A glutamate on an exposed strand, with greasy side chains for neighbours, gives this site its character: a binder has to satisfy a negative charge and cover a nonpolar surface in the same small area. The target is a DUF5335 family protein from Alteromonadaceae, and the binder is a nanobody. Structures and effects on binding alike are computed, taken from how a structure prediction model rates each interface; nothing here is measured.

Target sequence: MTTHKIEKKHWQDYFDGLSKQFSGRRIEIEVDSLQIGSQVVAKSILLTGIMFDSKDNSLEIITPDLVHTIKDPDSIYVDVDNGILKHIAIKSDETGGEQIIKFIPPLSLTFIK

Starting nanobody: DVQLQASGGGSVQAGGSLRLSCVASQNIFSSNYPGWYRQVPGSQRERVALIYKDRIIYAGSVEGRFTISRDNAKNSIYLQMNNLKPEDSAVYYCRANSGGIYWGQGTQVTVSS

Numbering runs sequentially along each chain, not by an antibody scheme. The glutamate is Glu60, close to the target's Met51, Ile62 and Val67. Asp53 and Asp56 add more negative charge nearby, Asp16 lies on a helix to one side, and the Pro64-Asp65 loop lies on the other. Each variant below is built on the best design so far.

### Variant 1: L50F, Y52R, I101R

In CDR2 of the starting nanobody, Leu50 rests on the target's Ile62, while Tyr52 covers Met51, Glu60, Ile62 and Val67 and hydrogen-bonds to Glu60. Ile101, in CDR3, sits against Asp65. With all three swaps, the variant is more likely to bind, by the model, and becomes the best design so far. Phe50 now also reaches Thr48, Gly49 and Met51. Arg52 keeps Met51 and forms salt bridges with Asp53 and Glu60, while Arg101 only grazes Asp65. A plausible contributor is the aromatic ring at 50, which offers more surface than leucine, but the swaps are not separated.

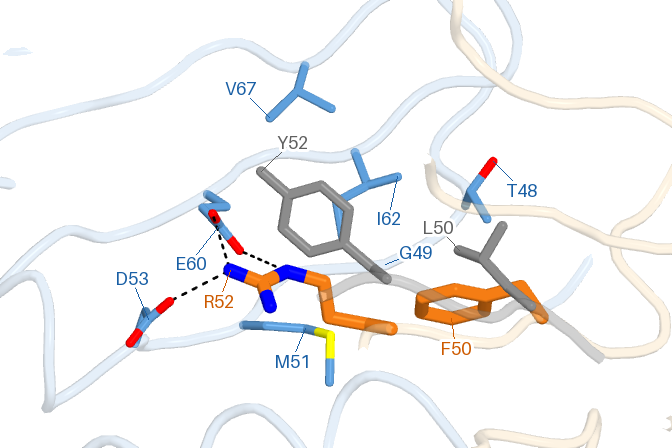
L50F and Y52R near the target's Thr48, Met51, Asp53, Glu60 and Ile62, with the old side chains in gray, the new ones in orange and the target's residues in blue. Only one of the repeated predictions is pictured each time, with dashes for its possible hydrogen bonds; the text goes by what most predictions agree on, which may be fewer bonds.

### Variant 2: F50Y, R52V, G100N

Two of the new CDR2 residues change again: Phe50, on the target's Thr48, Gly49, Met51 and Ile62, and Arg52, with its salt bridges to Asp53 and Glu60. Gly100 in CDR3 is at the margin, near Asp65. The modelled interface improves, and this variant is carried forward. Tyr50 keeps its neighbours except Met51, Val52 lies on Met51 and Ile62, and Asn100 stays marginal. Valine, being nonpolar, suits Met51 and Ile62, which may partly offset the lost salt bridges; the contacts do not fully explain the gain.

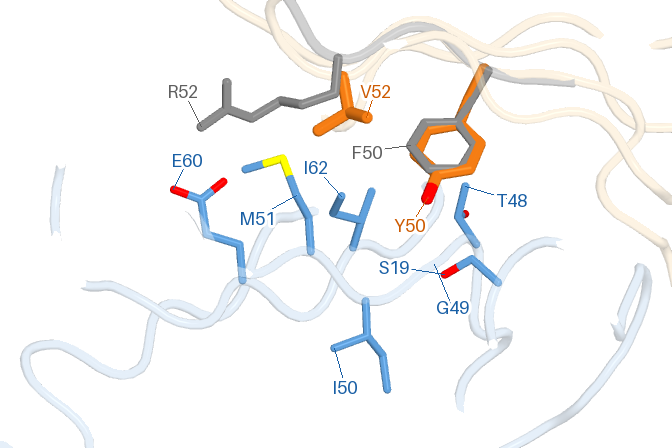
F50Y and R52V beside the target's Thr48, Gly49, Met51, Glu60 and Ile62.

### Variant 3: Y50F, V52R, Y58D

Here Tyr50 touches the target's Thr48, Gly49 and Ile62, Val52 covers Met51 and Ile62, and Tyr58, also in CDR2, comes only loosely near Lys20. The three swaps are predicted to impair binding, so the best design so far stands. Yet Phe50 regains Met51 and Arg52 regains its salt bridges with Asp53 and Glu60, while Asp58 remains loose at Lys20. Elsewhere, the binder's Arg47 loses a hydrogen bond to the backbone of Phe22. The local contacts do not account for the decline.

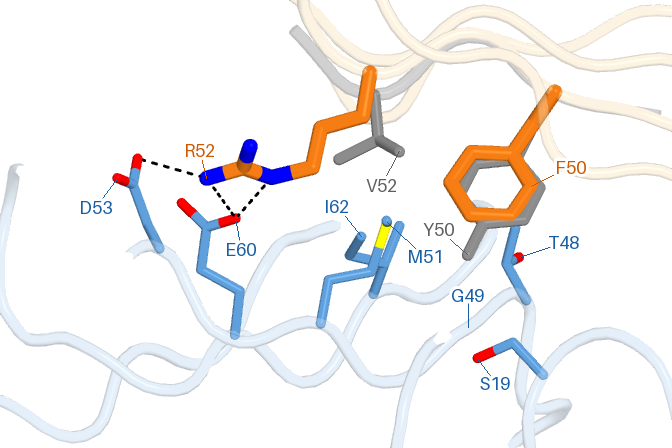
Y50F and V52R near the target's Thr48, Met51, Asp53, Glu60 and Ile62.

### Variant 4: K53N, R55K, R95E

Three positively charged residues change. In CDR2, Lys53 forms salt bridges with the target's Asp53, Asp56 and Glu60, and Arg55 pairs with Asp16, hydrogen-bonds to the backbone of Phe52 and covers Gln12 and Met51. In CDR3, Arg95 lies on Pro64 and pairs with Asp65. The variant is much less likely to bind, by the model, and is set aside. No reliable placement comes out, so the new contacts cannot be read. Removing positive charge from an acidic surface is the likely problem.

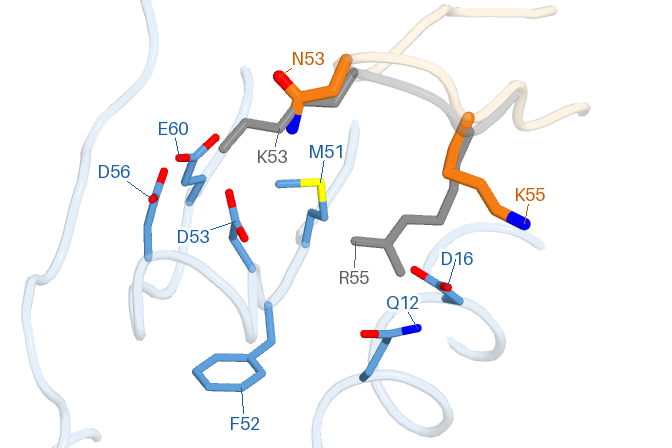
K53N and R55K laid onto the earlier design's pose, near the target's Asp16, Asp53, Asp56 and Glu60.

### Variant 5: Y50L, V52F, N97Y

Tyr50 and Val52 hold the CDR2 contacts already described. Asn97, in CDR3, hydrogen-bonds to the backbone of the target's Thr63, makes a backbone-to-backbone hydrogen bond with Pro64, and sits against Asp65, Leu66 and Val67. With these swaps the modelled interface deteriorates badly, and the best design so far is kept. The binder's position is too uncertain to describe. Tyrosine is far bulkier than asparagine and may not fit at 97, though the CDR2 swaps could share the blame.

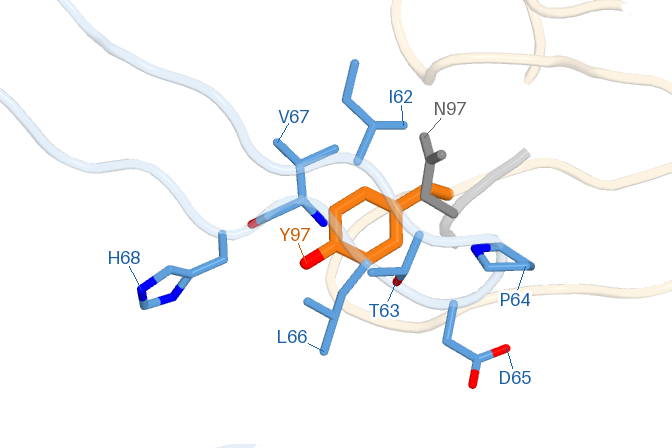
N97Y laid onto the earlier design's pose, near the target's Thr63, Pro64, Asp65, Leu66 and Val67.

### Variant 6: Y33S, R55L, N97M

Tyr33, in CDR1, hydrogen-bonds to the target's Glu60 and covers Ile62 and Val67. Arg55 holds Asp16, and Asn97 holds the Thr63-Val67 stretch. Changing all three is predicted to impair binding severely; the variant is dropped. Again the model settles on no dependable arrangement. One likely cost is that leucine, being uncharged, cannot replace Arg55's salt bridge with Asp16.

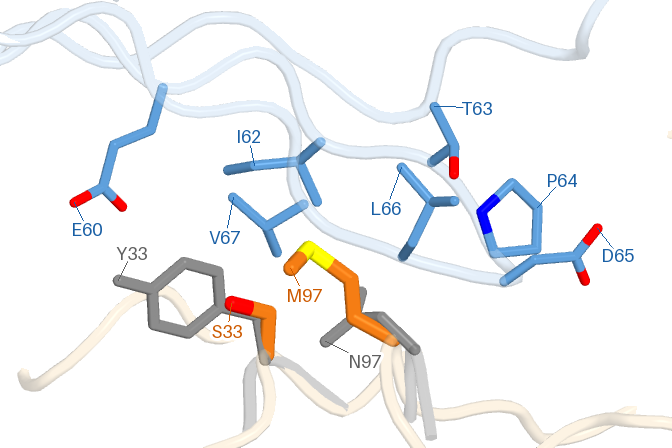
Y33S and N97M laid onto the earlier design's pose, near the target's Glu60, Ile62, Pro64, Asp65 and Leu66.

### Variant 7: Y58D, N97L, S98H

Tyr58 is only loosely near the target's Lys20, and Ser98, in CDR3, is similarly slight against Pro64 and Asp65. Asn97 is the well-anchored member of the trio, bonded to Thr63 and Pro64. By the model, this combination is far less likely to bind, and the best design so far remains in place. Its contacts cannot be assigned with any confidence. Leucine has no polar side-chain group to replace asparagine's hydrogen bond to the backbone of Thr63, a probable part of the loss.

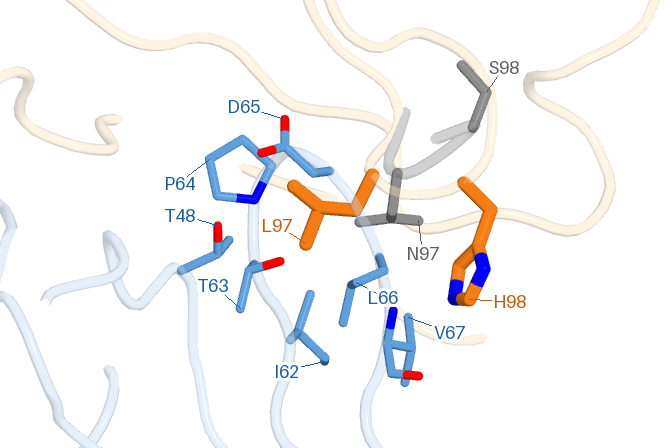
N97L and S98H laid onto the earlier design's pose, near the target's Thr63, Pro64, Asp65 and Leu66.

### Variant 8: Y33V, Y50F, N97G

Tyr33 bonds to the target's Glu60 and covers Ile62 and Val67; Tyr50 sits on Thr48, Gly49 and Ile62; Asn97 grips Thr63 through Val67. The modelled interface is much worse with the three swaps, which are not carried forward. This time the contacts can be read. Val33 keeps Ile62 and Val67 but loses Glu60, Phe50 touches the same residues as Tyr50, and Gly97 retains only the backbone hydrogen bond with Pro64. Glycine's missing side chain probably matters, though this variant alone does not prove it.

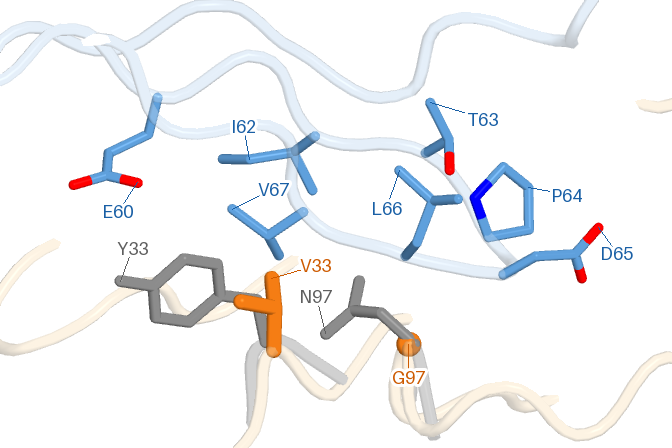
Y33V and N97G near the target's Glu60, Ile62, Thr63, Pro64 and Leu66.

### Variant 9: Y50W, R95K, N100D

Tyr50 lies on the target's Thr48, Gly49 and Ile62, Arg95 covers Pro64 and pairs with Asp65, and Asn100 is marginal at Asp65. Together, the swaps are predicted to weaken binding greatly, and the best design so far is unchanged. Trp50 touches the same three residues, but Lys95 has no lasting contact and Asp100 only skims Pro64. The binder's Tyr37 also lets go of Thr48. The lost salt bridge to Asp65 is a likely factor.

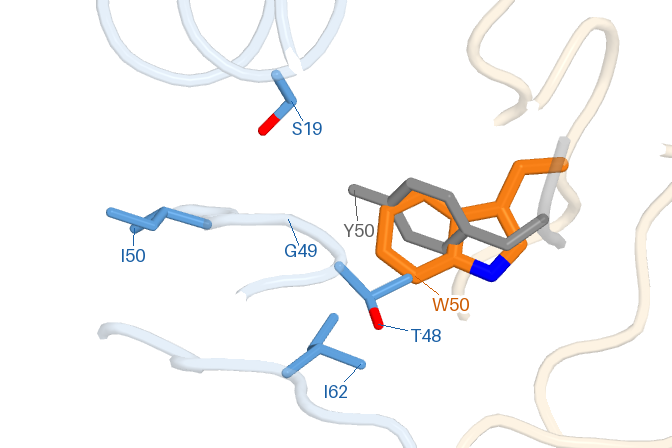
Y50W near the target's Ser19, Thr48, Gly49 and Ile62.

### Variant 10: I57T, R95K, G99K

Ile57, in CDR2, sits against the target's Ser19 and Lys20. Arg95 holds Pro64 and Asp65, and Gly99, in CDR3, makes a backbone-to-backbone hydrogen bond with Asp65. This variant, too, is much less likely to bind, by the model, and goes no further. Lys95 keeps the salt bridge with Asp65 and hydrogen-bonds to the backbone of Pro64, so its own contacts do not explain the drop. Thr57 has little hold on the helix, and Lys99 loses the backbone bond. Threonine's smaller nonpolar surface may contribute.

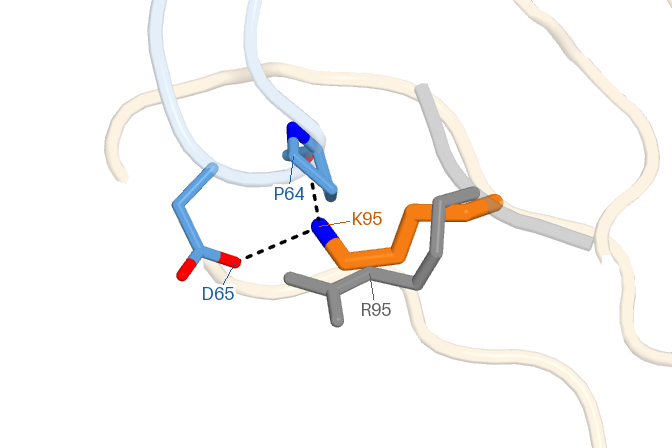
R95K near the target's Pro64 and Asp65.

### Variant 11: N97R, S98Y, R101K

All three swaps fall in CDR3. Asn97 is anchored to the target's Thr63 and Pro64, whereas Ser98 and Arg101 have only slight contact around Asp65. Binding is predicted to suffer heavily, and the best design so far holds. No trustworthy pose emerges to show what the new residues do. Arginine is much larger than asparagine, so crowding at 97 is a reasonable suspicion.

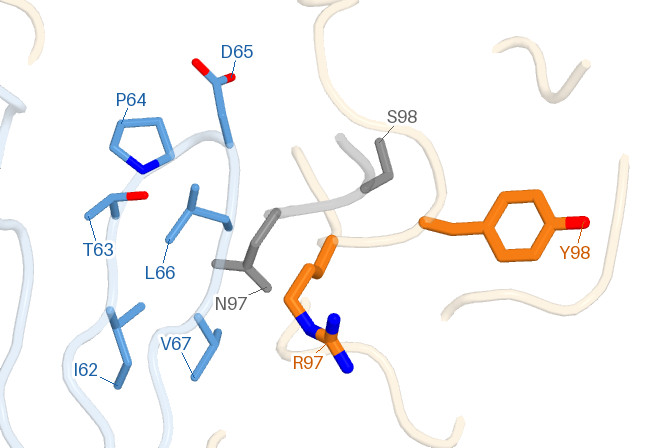
N97R and S98Y near the target's Thr63, Pro64, Asp65, Leu66 and Val67.

### Variant 12: Y50L, S98Y, N100S

Tyr50 covers the target's Thr48, Gly49 and Ile62; Ser98 and Asn100 are both marginal near Asp65. The modelled interface deteriorates, plainly though not drastically, and the variant is not adopted. Leu50 keeps only Ile62, Tyr98 stays marginal, and Ser100 touches nothing steadily. Gly99 also loses its backbone bond with Asp65. Leucine's smaller surface at 50 is a likely contributor.

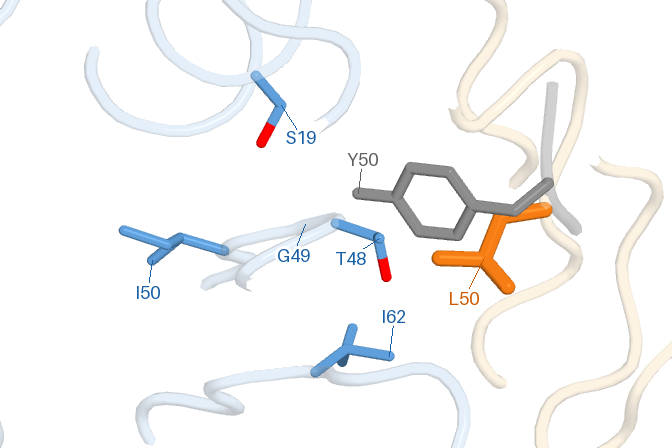
Y50L near the target's Thr48, Gly49 and Ile62.

### Variant 13: Y33V, Y50F, V52R

Tyr33 bonds to the target's Glu60 and covers Ile62 and Val67, Tyr50 lies on Thr48, Gly49 and Ile62, and Val52 covers Met51 and Ile62. With these swaps the variant is predicted to improve binding, and it replaces the best design so far. Val33 retains only Ile62, Phe50 gains Met51, and Arg52 forms a salt bridge with Glu60 while covering Met51 and Ile62. Arg95 adds a hydrogen bond to the backbone of Pro64. Arginine's charge opposite Glu60 probably helps here, but Variant 3 carries the same 50 and 52 swaps and fares worse alongside Y58D, so the companion swap seems to matter.

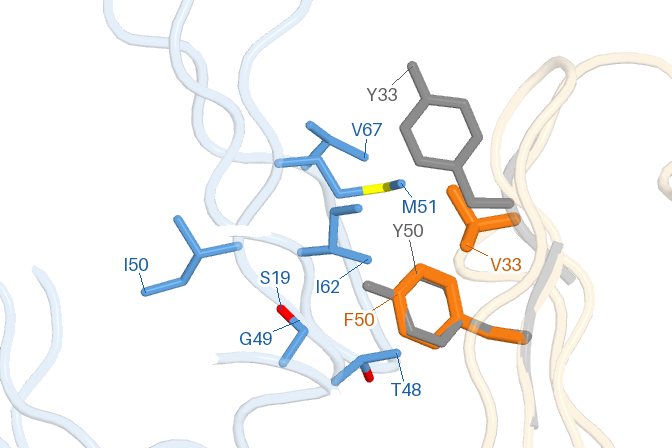
Y33V and Y50F near the target's Thr48, Gly49, Met51, Ile62 and Val67.

### Variant 14: F50L, R52E, N97A

Phe50 spans the target's Thr48, Gly49, Met51 and Ile62, and Arg52 pairs with Glu60. Asn97 now bonds backbone to backbone with Pro64 and sits against Asp65 and Leu66. The three swaps leave the variant far less likely to bind, by the model, so it is discarded. The predicted pose is too unsure to interpret. Glutamate at 52 would put like charge near Glu60, a probable source of repulsion.

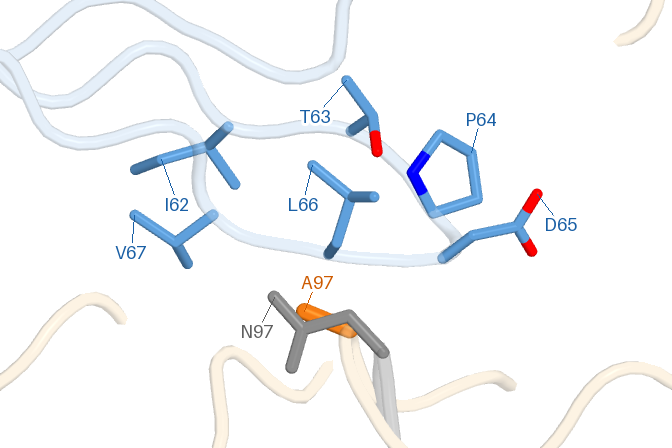
N97A laid onto the earlier design's pose, near the target's Thr63, Pro64, Asp65 and Leu66.

### Variant 15: V33E, A96S, N97Q

Val33 rests on the target's Ile62, Ala96, in CDR3, has slight contact with Pro64, and Asn97 holds Pro64, Asp65 and Leu66. A severe loss of binding is predicted, and the best design so far stays. The model offers no clear picture of the altered interface. A charged glutamate is a poor match for nonpolar Ile62, which may explain part of the result.

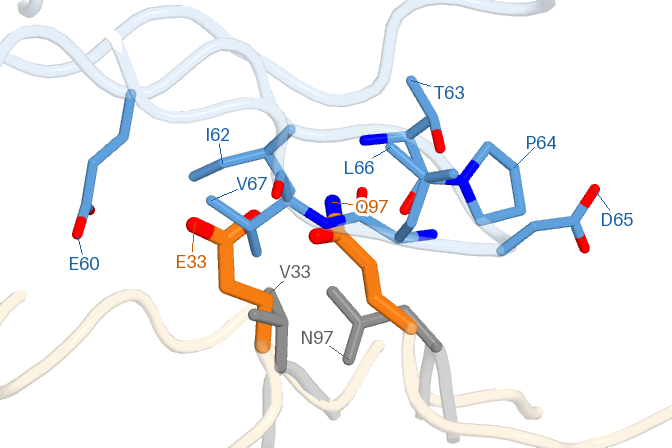
V33E and N97Q laid onto the earlier design's pose, near the target's Glu60, Ile62, Pro64, Asp65 and Leu66.

### Variant 16: R55F, I57D, A59F

These CDR2 residues face the target's helix side. Arg55 pairs with Asp16 and hydrogen-bonds to the backbone of Phe52, Ile57 covers Asp16, Ser19 and Lys20, and Ala59 comes near Lys20, Phe22 and Ser23. The modelled interface collapses in quality, and nothing is carried forward. Where the new side chains go remains unresolved. Exchanging Arg55 for an uncharged residue removes the partner of Asp16, a likely cost.

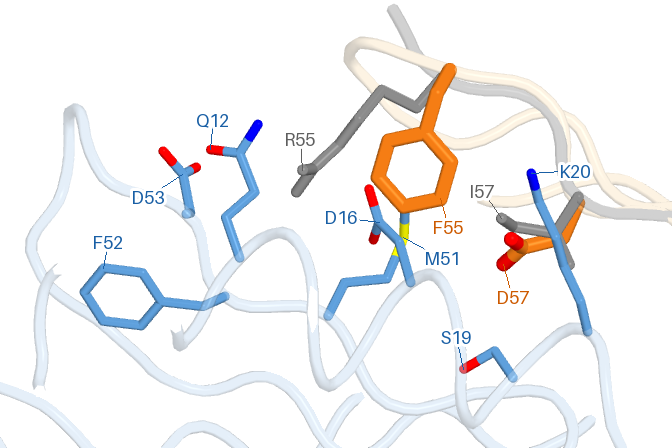
R55F and I57D laid onto the earlier design's pose, near the target's Gln12, Asp16, Ser19 and Lys20.

### Variant 17: F50I, K53W, R55S

Phe50 covers the target's Thr48, Gly49, Met51 and Ile62. Lys53 forms salt bridges with Asp53, Asp56 and Glu60, and Arg55 pairs with Asp16. Swapping all three is predicted to impair binding strongly, leaving the best design so far in place. No firm contacts can be assigned. Two positive charges vanish from beside acidic residues, which probably weighs heavily.

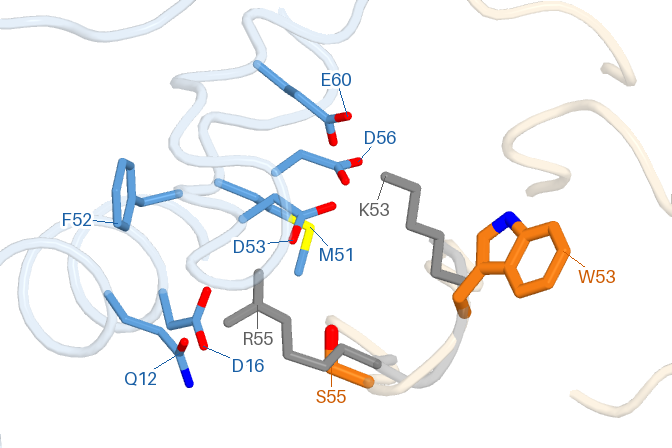
K53W and R55S laid onto the earlier design's pose, near the target's Asp16, Asp53, Asp56 and Glu60.

### Variant 18: V33Y, F50L, R52Y

This variant restores the starting residues at 33, 50 and 52. Val33 sits on the target's Ile62, Phe50 spans Thr48 through Met51 as well as Ile62, and Arg52 pairs with Glu60. By the model, the variant is much less likely to bind, and it is not kept. Tyr33 covers Ile62 and Val67, Leu50 keeps only Thr48 and Ile62, and Tyr52 hydrogen-bonds to Glu60. Arg47 loses its hydrogen bonds with Phe22 and Ser23. Losing arginine's positive charge opposite Glu60 is one plausible reason.

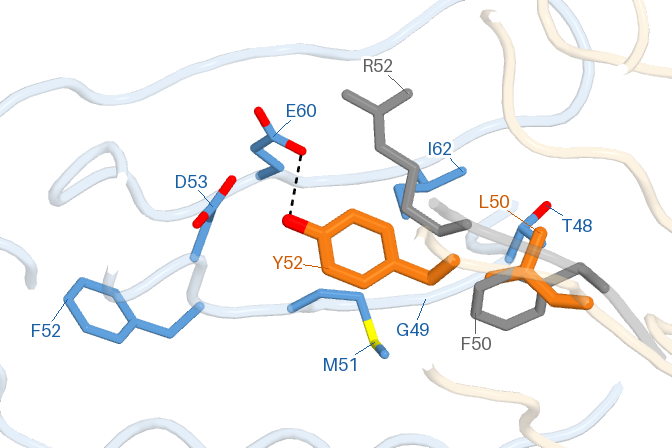
F50L and R52Y near the target's Thr48, Gly49, Met51, Glu60 and Ile62.

### Variant 19: K53N, A59Y, N97Y

Lys53 holds the target's Asp53, Asp56 and Glu60, Ala59 is only lightly placed near Lys20, and Asn97 bonds to Pro64 and sits against Asp65 and Leu66. The swaps bring a large predicted loss, and the best design so far is retained. The pose is again too doubtful to read. Asparagine carries no charge to replace lysine's salt bridges, a likely part of the trouble.

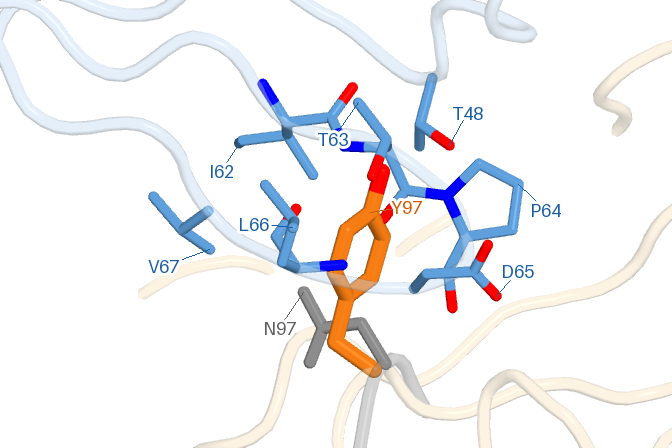
N97Y laid onto the earlier design's pose, near the target's Thr63, Pro64, Asp65 and Leu66.

### What this target wants from a binder

The overall best is Variant 13, predicted to bind far better than the starting nanobody. It differs from the start by Y33V, L50F, Y52R, G100N and I101R.

Final nanobody: DVQLQASGGGSVQAGGSLRLSCVASQNIFSSNVPGWYRQVPGSQRERVAFIRKDRIIYAGSVEGRFTISRDNAKNSIYLQMNNLKPEDSAVYYCRANSGNRYWGQGTQVTVSS

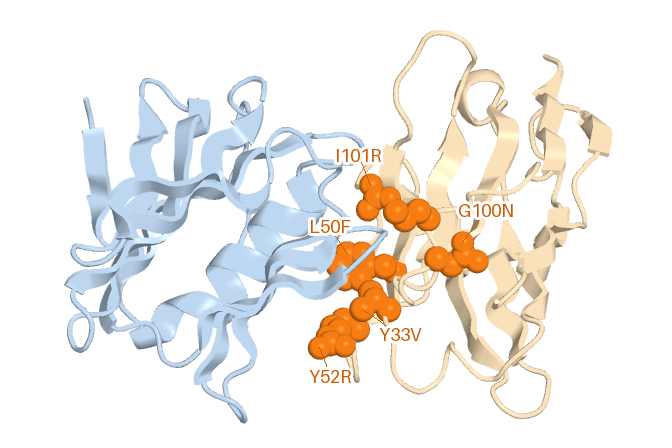
The whole final complex, with the target in pale blue, the binder in pale orange and the side chains that differ from the start as orange spheres.

The predictions favor positive charge facing the target's acidic residues. Lys53 answers Asp53, Asp56 and Glu60, Arg55 answers Asp16, and Arg95 answers Asp65. Every variant that changes one of these fares far worse, though always with other swaps alongside. Lysine at 95 can keep the local contacts, so the case against it is open.

Position 50 favors phenylalanine or tyrosine over Thr48, Gly49 and Ile62; variants with leucine or isoleucine put there in their place do worse, as does the one with tryptophan, again in company. Position 52 is more flexible: arginine and valine both appear in improved designs, while phenylalanine, glutamate and a return to tyrosine accompany large losses. At 33, valine over Ile62 is accepted in the best design, but serine and glutamate appear only in much weaker variants.

Asn97 looks like the residue to leave alone. Larger, smaller, nonpolar and charged replacements all coincide with large predicted losses, although none is tested by itself. Ile57 likewise seems best kept nonpolar against Ser19 and Lys20. What to avoid, then, is negative charge near Glu60 or Asp65, loss of the basic residues in CDR2, and bulk at 97.